# A minibinder against a Bacillales group-specific protein

The starting design is a 67-residue minibinder that rests two helices and an N-terminal loop against the strands and loops of its target, a group-specific protein from Bacillales.

Target sequence: MVKYQSVNCFEYIESWSYYIEKAKVTNNNLYLTFDSIEITKKHPLNPFNNGWEINKATLTFYDFEVIDAGYYDCSHVQKQEIIFDKDCLYVPTSLLEVINDFTLIIEDIKEQNETFFEHSFEGWAWKFGEDIWGYFKIRYTRMEMTWDSFHNQRDK

Starting design: GLHLNDETRLKLANALLKFYRRAIEEAAANGDDEDGVSPYSPEGRRRIAAKHRDEYREMIRRAHRNQ

Backbone model:
Amino acid sequence: MVKYQSVNCFEYIESWSYYIEKAKVTNNNLYLTFDSIEITKKHPLNPFNNGWEINKATLTFYDFEVIDAGYYDCSHVQKQEIIFDKDCLYVPTSLLEVINDFTLIIEDIKEQNETFFEHSFEGWAWKFGEDIWGYFKIRYTRMEMTWDSFHNQRDK
Amino acid sequence: GLHLNDETRLKLANALLKFYRRAIEEAAANGDDEDGVSPYSPEGRRRIAAKHRDEYREMIRRAHRNQ
């Protein structure tokens, strides 16, 4: 059924400003479906010499655990240059509430031991009728990406 | 991704959000709705984010180079 599948290939995945269309938790796994995401030219399953956008990619994080999830409440801040950790109130919430209508901007793998990945994600969460800065951090043992087609060539 | 130290990451986050909000406002002001999709709607916001993806990427890369 699935045409393409890769495991733990995050260094070959470009997720900056790509939208999480669907998020689901079942059987201790997290499923994130992006409407589109990019793989680099060095991705093992990229047959082209350029980066390429792929359609409806699902990232599955196996045996995952939520370490932290929340958003930054800056509603009372009056200054123009906001430092989220200093000027805003971090509001812990559930993972699925944060990643509802979420655009992924920044991610960083922060491995802590030899058995699993620890991975932080940040971007635009949709709360209170606006885009606000959201954050989540998870641990997982394996990530798998599946997709069915290549859609657009990127210029790299 | 690219690793960014905490100070750079948080400053970049604010700059990206401001840029994104301004792009939505500009699309609304210009009447940029081809098939009746408001730039403030979920679908409109996704289209604007996709339209400016290369700019967001360049902002992130520049921040990484300068940290």
């Amino acid at each position: 059924m699935v045409k393409y599948q890769s495991v733990n290939c995050f260094e070959y995945i470009e997720s900056w400003s790509y939208y999480i269309e669907k998020a689901k938790v079942t059987n201790n796994n997290l499923y994130l479906t992006f409407d589109s995401i990019e793989i680099t030219k060095k991705h093992p399953l990229n047959p082209f010499n350029n980066g390429w956008e792929i359609n409806k990619a699902t990232l599955t994080f196996y045996d995952f655990e939520v370490i932290d999830a929340g958003y930054y409440d800056c509603s009372h801040v009056q200054k123009q240059e906001i430092i989220f950790d200093k000027d805003c109130l971090y509001v812990p919430t559930s993972l699925l509430e944060v990643i509802n209508d979420f655009t992924l901007i920044i991610e960083d793998i922060k491995e802590q031991n030899e058995t699993f990945f620890e991975h932080s994600f940040e971007g635009w969460a949709w709360k209170f009728g606006e885009d606000i800065w959201g954050y989540f951090k998870i641990r997982y043992t394996r990530m798998e990406m599946t997709w069915d087609s290549f859609h657009n060539q990127r210029d790299k | 991704g690219l690793h960014l130290n905490d100070e750079t990451r948080l400053k970049l986050a604010n700059a990206l959000l401001k840029f994104y909000r301004r792009a939505i406002e500009e699309a609304a002001a210009n009447g940029d709705d081809e098939d009746g999709v408001s730039p403030y709607s979920p679908e409109g916001r996704r289209r604007i984010a996709a339209k400016h993806r290369d700019e967001y990427r360049e902002m992130i890369r520049r921040a990484h180079r300068n940290q």

The binder's loop lies by target W16, E107 and D108. Helix 1 covers target F84, W124 and W133, while helix 2 brings several charged side chains to a surface that includes target S17, E53, D101 and R154.

All structures and outcomes here are computed, so experiments might show something different. Each variant makes one substitution in the binder and is compared with the baseline, the best design so far.

## Helix 2 and the N-terminal loop

Is it true that R to Y at position 53 would leave binding unaffected?

Result: No, predicted binding drops sharply. Binder R53 hydrogen-bonds to the side chain and backbone of target S17, lies against target Y18 and forms a salt bridge with target E53. The tyrosine variant cannot be placed reliably, so losing that network is only a likely explanation.

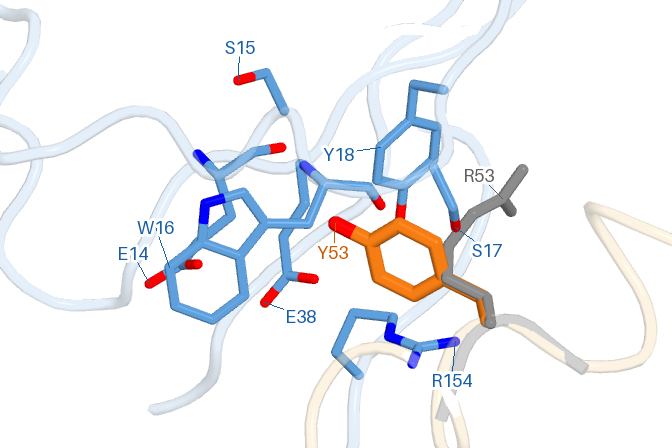
R to Y at position 53, overlaid on the baseline's pose near target S17 and Y18, with the old side chain gray, the new one orange and target residues blue. The close-ups each come from a single predicted structure, whose polar contacts are dashed; the discussion ignores those that don't recur across predictions.

Is R to E at position 53 a gain or a loss for binding?

Result: Seemingly a loss, as modelled. Glutamate gives up the arginine's contacts and only grazes target R154. Its negative charge is probably ill suited to a site beside target E53.

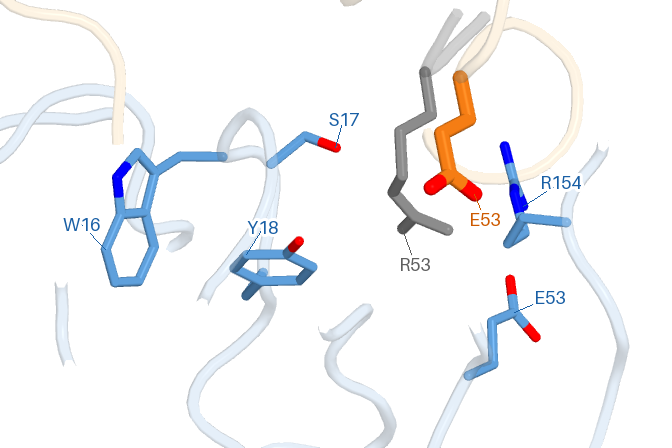
R to E at position 53, with target S17, E53 and R154.

What is the verdict on L to F at position 4: a help, a hindrance or neither?

Result: A large predicted help, and F4 enters the baseline. Leucine has no lasting contact here, whereas phenylalanine settles against target I106, suggesting that the larger ring reaches a hydrophobic surface that leucine misses. Binder L10 also shifts from target D85 to F84 and K86, and binder N14 gains a hydrogen bond to the backbone of target I83.

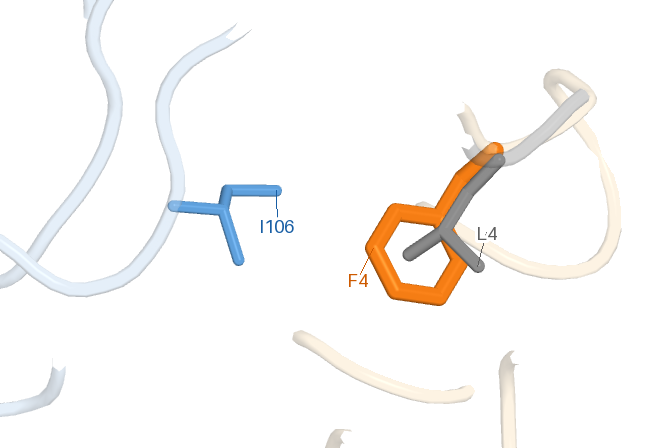
L to F at position 4, with target I106.

Would the binder bind better or worse after D to W at position 54?

Result: Far worse, by prediction. Aspartate pairs with target R154, but tryptophan finds no stable partner for all its bulk. The lost salt bridge may be the cause, although the new contacts of binder L10 and N14 disappear too.

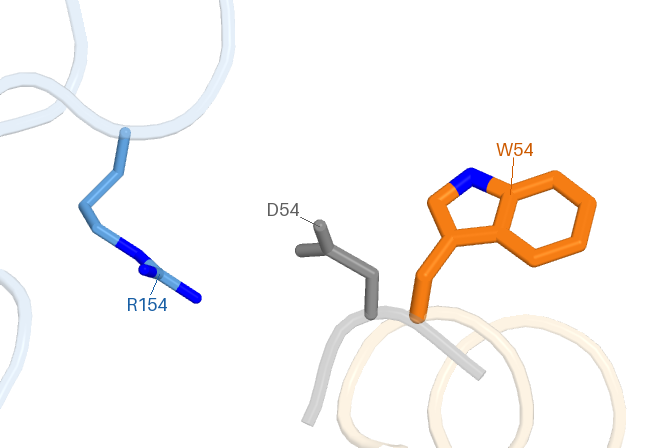
D to W at position 54, with target R154.

## The arginines of both helices

Which better describes the variant with R to M at position 45: stronger than the baseline, or weaker?

Result: A much weaker binder in the model. Methionine preserves the packing against target W126 but cannot form arginine's salt bridges with target D101 and D131. Covering the ring seems insufficient in this acidic neighbourhood.

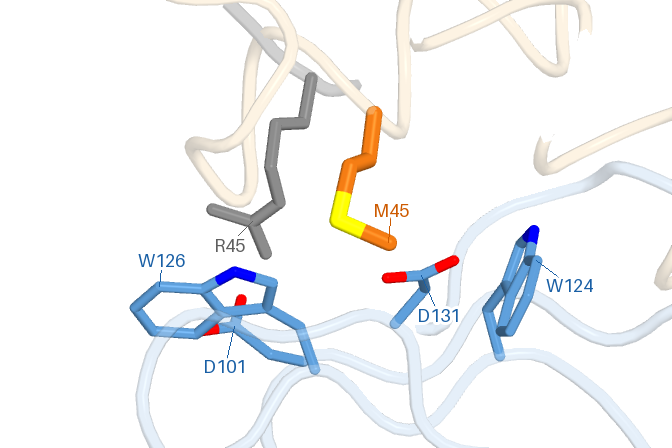
R to M at position 45, with target D101, W126 and D131.

Is it true that R to H at position 9 would make no difference to binding?

Result: No, computed binding falls steeply. On helix 1, R9 forms a salt bridge with target E122. Histidine still touches that glutamate and hydrogen-bonds to it, but is shorter and mostly uncharged, so the charge pairing probably matters. Binder R21 and R46 also lose salt bridges.

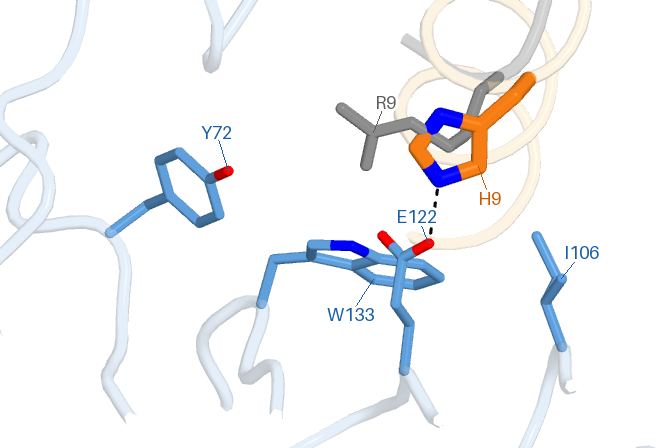
R to H at position 9, with target I106, E122 and W133.

Does R to K at position 53 count as a gain or a loss?

Result: A predicted loss. Lysine keeps the salt bridge with target E53, but not the hydrogen bonds to target S17 or the packing on S17 and Y18. Positive charge alone apparently cannot replace arginine's flat guanidinium group, with its several hydrogen-bond donors.

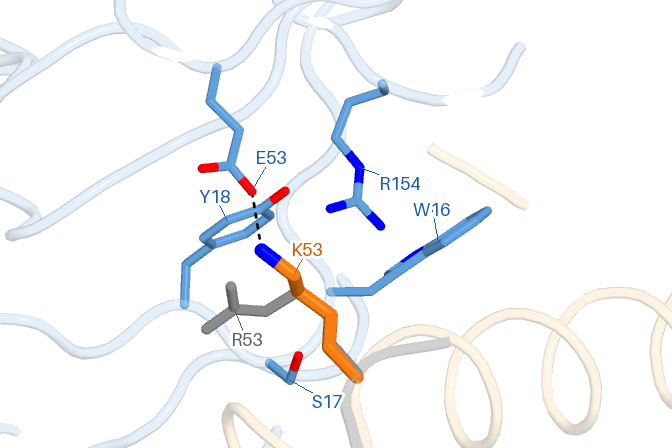
R to K at position 53, with target S17, Y18 and E53.

Is R to L at position 61 a help, a hindrance or neither?

Result: A help in the model, so L61 is carried forward. Near the end of helix 2, leucine surrenders a salt bridge with target E14 but stays against target W16. A nonpolar side chain may suit that ring better. Binder R57 also loses both a salt bridge with target E38 and an unfavorable approach to target R154, leaving the cause uncertain.

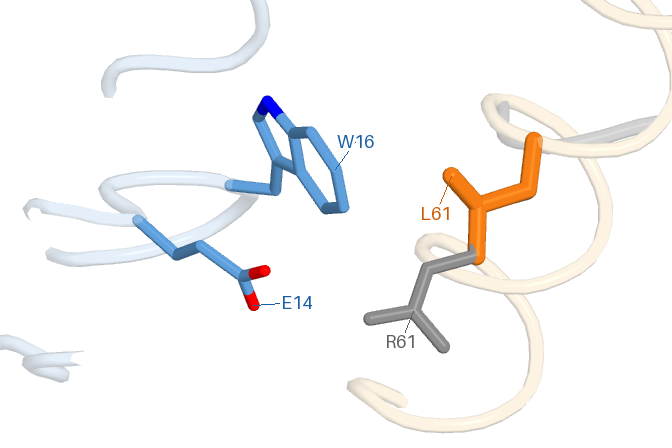
R to L at position 61, with target E14 and W16.

Would binding be better or worse after R to L at position 46?

Result: Much worse, as computed. Both side chains lean on target Y19, but only arginine pairs with target D35. This salt bridge appears hard to spare, though helix 1 also loses contacts with target I83 and K86.

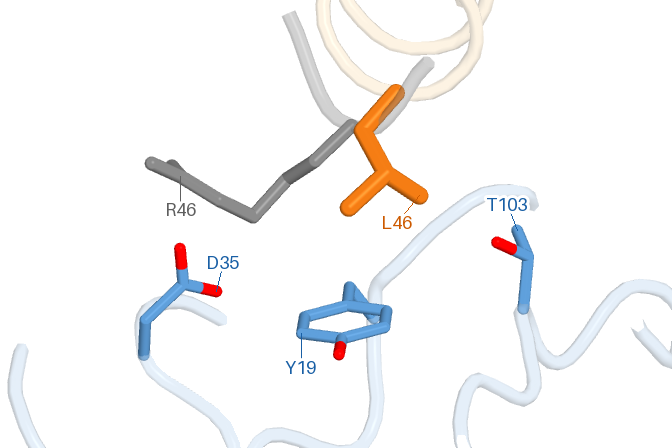
R to L at position 46, with target Y19 and D35.

## Helix 1 and the loop before it

Does K to E at position 18 make a stronger binder than the baseline, or a weaker one?

Result: A weaker one, by prediction. Lysine forms a salt bridge with target E81, hydrogen-bonds to its backbone and lies along target I83. Glutamate merely brushes that isoleucine, plausibly because the nearby acid now repels it.

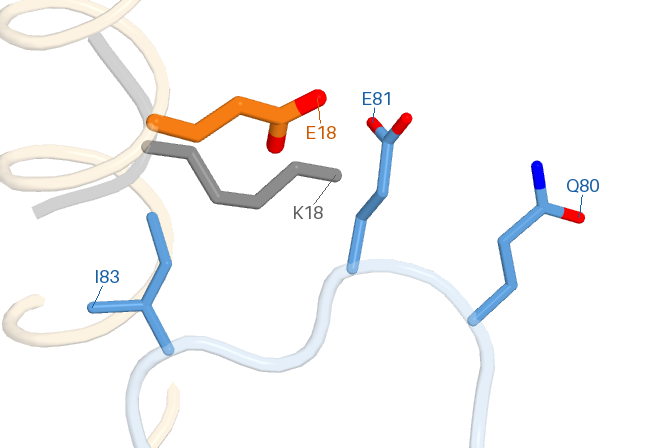
K to E at position 18, with target E81 and I83.

Is it true that L to E at position 2 would leave binding as it is?

Result: No, binding is expected to drop greatly. Leucine rests on target W16, while glutamate makes only glancing contact with target W16, E107 and D108. The substitution likely both removes hydrophobic packing and puts a negative charge beside two acids.

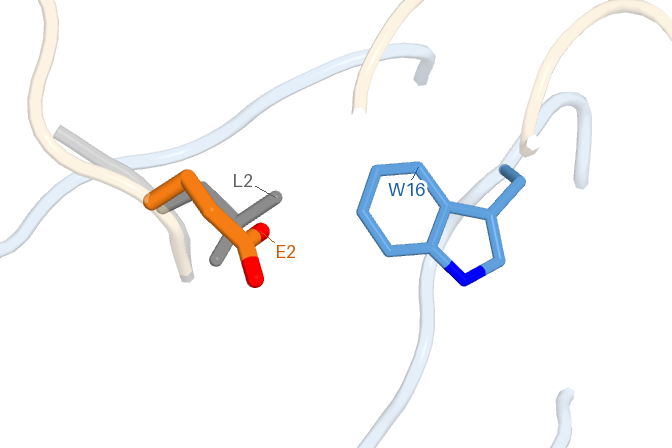
L to E at position 2, with target W16.

Is the variant with Y to R at position 20 a gain or a loss?

Result: A predicted gain, and R20 joins the baseline. Arginine keeps tyrosine's packing against target W124 and D131 and adds a salt bridge to that aspartate, which binder R45 relinquishes. A long, positive side chain seems to suit an aromatic ring next to an acid. Binder L17 also gains contact with target F84 and W133, which may contribute.

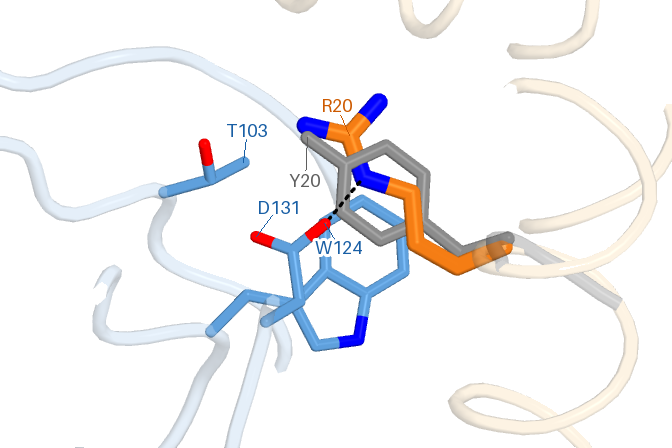
Y to R at position 20, with target W124 and D131.

## Around target W124 and W126

What is the verdict on R to Y at position 45: help, hindrance or neither?

Result: A hindrance, as modelled. Tyrosine lies against target W126, E130 and D131, but the salt bridge with target D101 is gone. As with methionine, neutral packing apparently fails to make up for the charge.

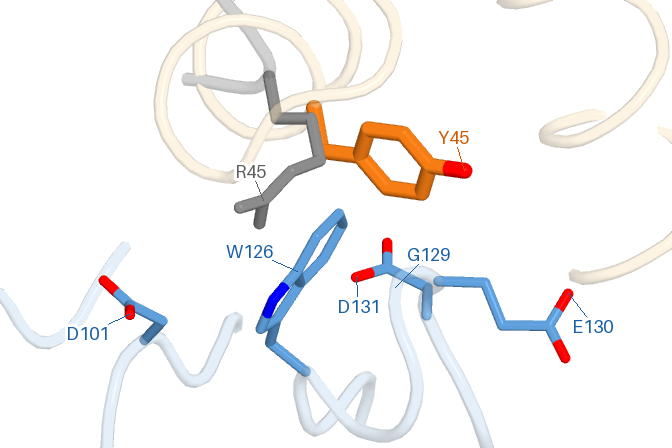
R to Y at position 45, with target D101, W126, E130 and D131.

Would the binder do better or worse after Y to V at position 56?

Result: Neither; predicted binding is similar, and the baseline keeps Y56. Tyrosine sits against target S17 and W124, which the smaller valine scarcely reaches. Binder L16 picks up contacts with target W124 and W133, perhaps compensating.

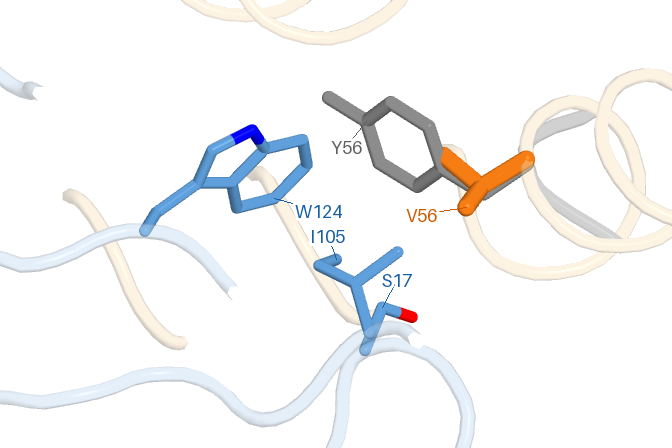
Y to V at position 56, with target S17, I105 and W124.

Which better describes the variant with R to L at position 20: a stronger binder or a weaker one?

Result: A weaker one, as computed. Leucine still touches target W124 and D131 but forms no salt bridge. Since tyrosine, leucine and arginine all pack here, charge is the likeliest source of arginine's advantage.

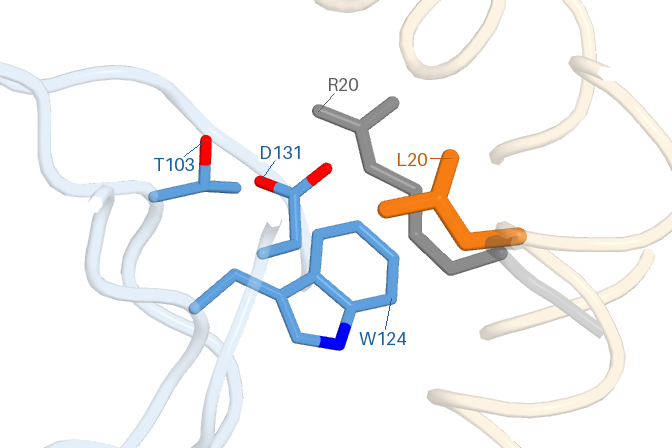
R to L at position 20, with target W124 and D131.

## Along the two helical faces

Is it true that binding would be unchanged by R to P at position 53?

Result: No, modelled binding falls a long way. Proline retains contact with target R154 but loses target S17, Y18 and E53. Lacking a backbone amide hydrogen, it may also distort helix 2.

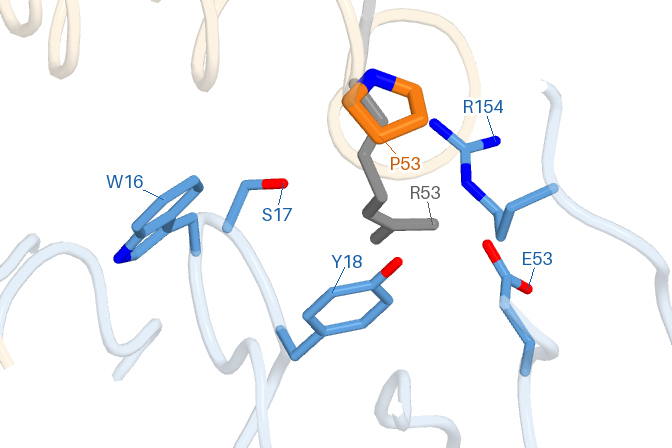
R to P at position 53, with target S17, Y18, E53 and R154.

Would L to I at position 10 be a gain or a loss?

Result: Seemingly neither; the prediction is a wash, and L10 stays. Isoleucine keeps leucine's contacts with target F84 and K86 and adds target D85. This site appears to accept either shape of branched hydrophobic side chain.

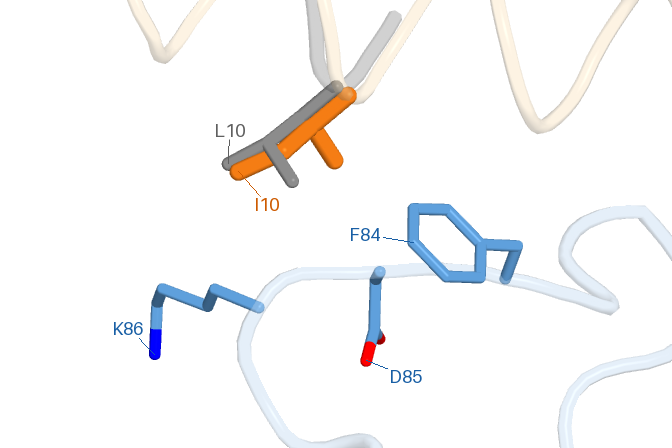
L to I at position 10, with target F84, D85 and K86.

Does R to P at position 21 help binding, hinder it or do neither?

Result: It is predicted to be a severe hindrance. Arginine lies on target I83, pairs with target E130 and hydrogen-bonds to the backbone of target D131. Proline trades all this for contact with target K79, and binder L17 loses its hold on target I83 and W124. Both the missing interactions and strain in helix 1 could be responsible.

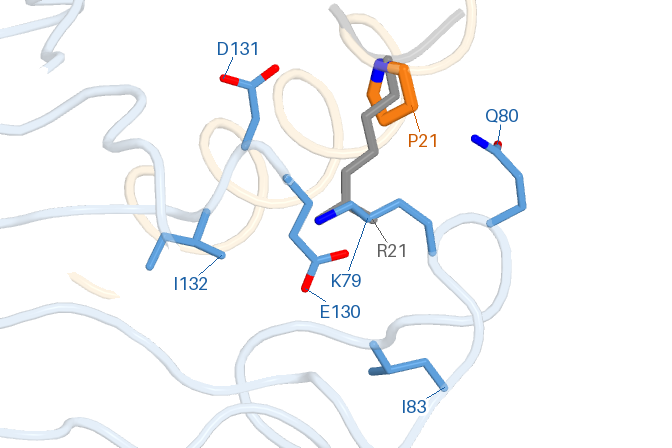
R to P at position 21, with target K79, I83, E130 and D131.

## The whole interface

The best design overall combines L to F at position 4, Y to R at position 20 and R to L at position 61. It is predicted to bind far better than the starting design, and its interface is modelled with confidence.

Final design: GLHFNDETRLKLANALLKFRRRAIEEAAANGDDEDGVSPYSPEGRRRIAAKHRDEYREMILRAHRNQ

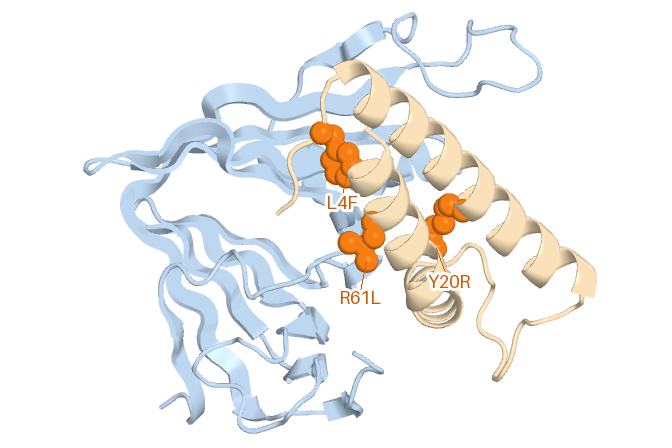
The final complex, with the target pale blue, the binder pale orange and the side chains that differ from the start as orange spheres.

What does this target want from a binder? The predictions favor hydrophobic side chains near the binder's ends: phenylalanine at position 4 against target I106, and leucines at positions 2 and 61 against target W16.

Along the helices they favor matched charges. Arginine suits position 9 (target E122), position 20 (target D131), position 21 (target E130), position 45 (target D101) and position 46 (target D35). It also suits position 53, where it engages target S17 and E53 together and even lysine falls short. Lysine at position 18 complements target E81, and aspartate at position 54 complements target R154. There is more latitude at positions 10 and 56, which tolerate isoleucine and valine respectively.

The predictions argue against glutamate at positions 2, 18 and 53, and against proline at helical positions 21 and 53. They also disfavor exchanging a salt bridge for neutral packing, with position 61 the only exception among these variants.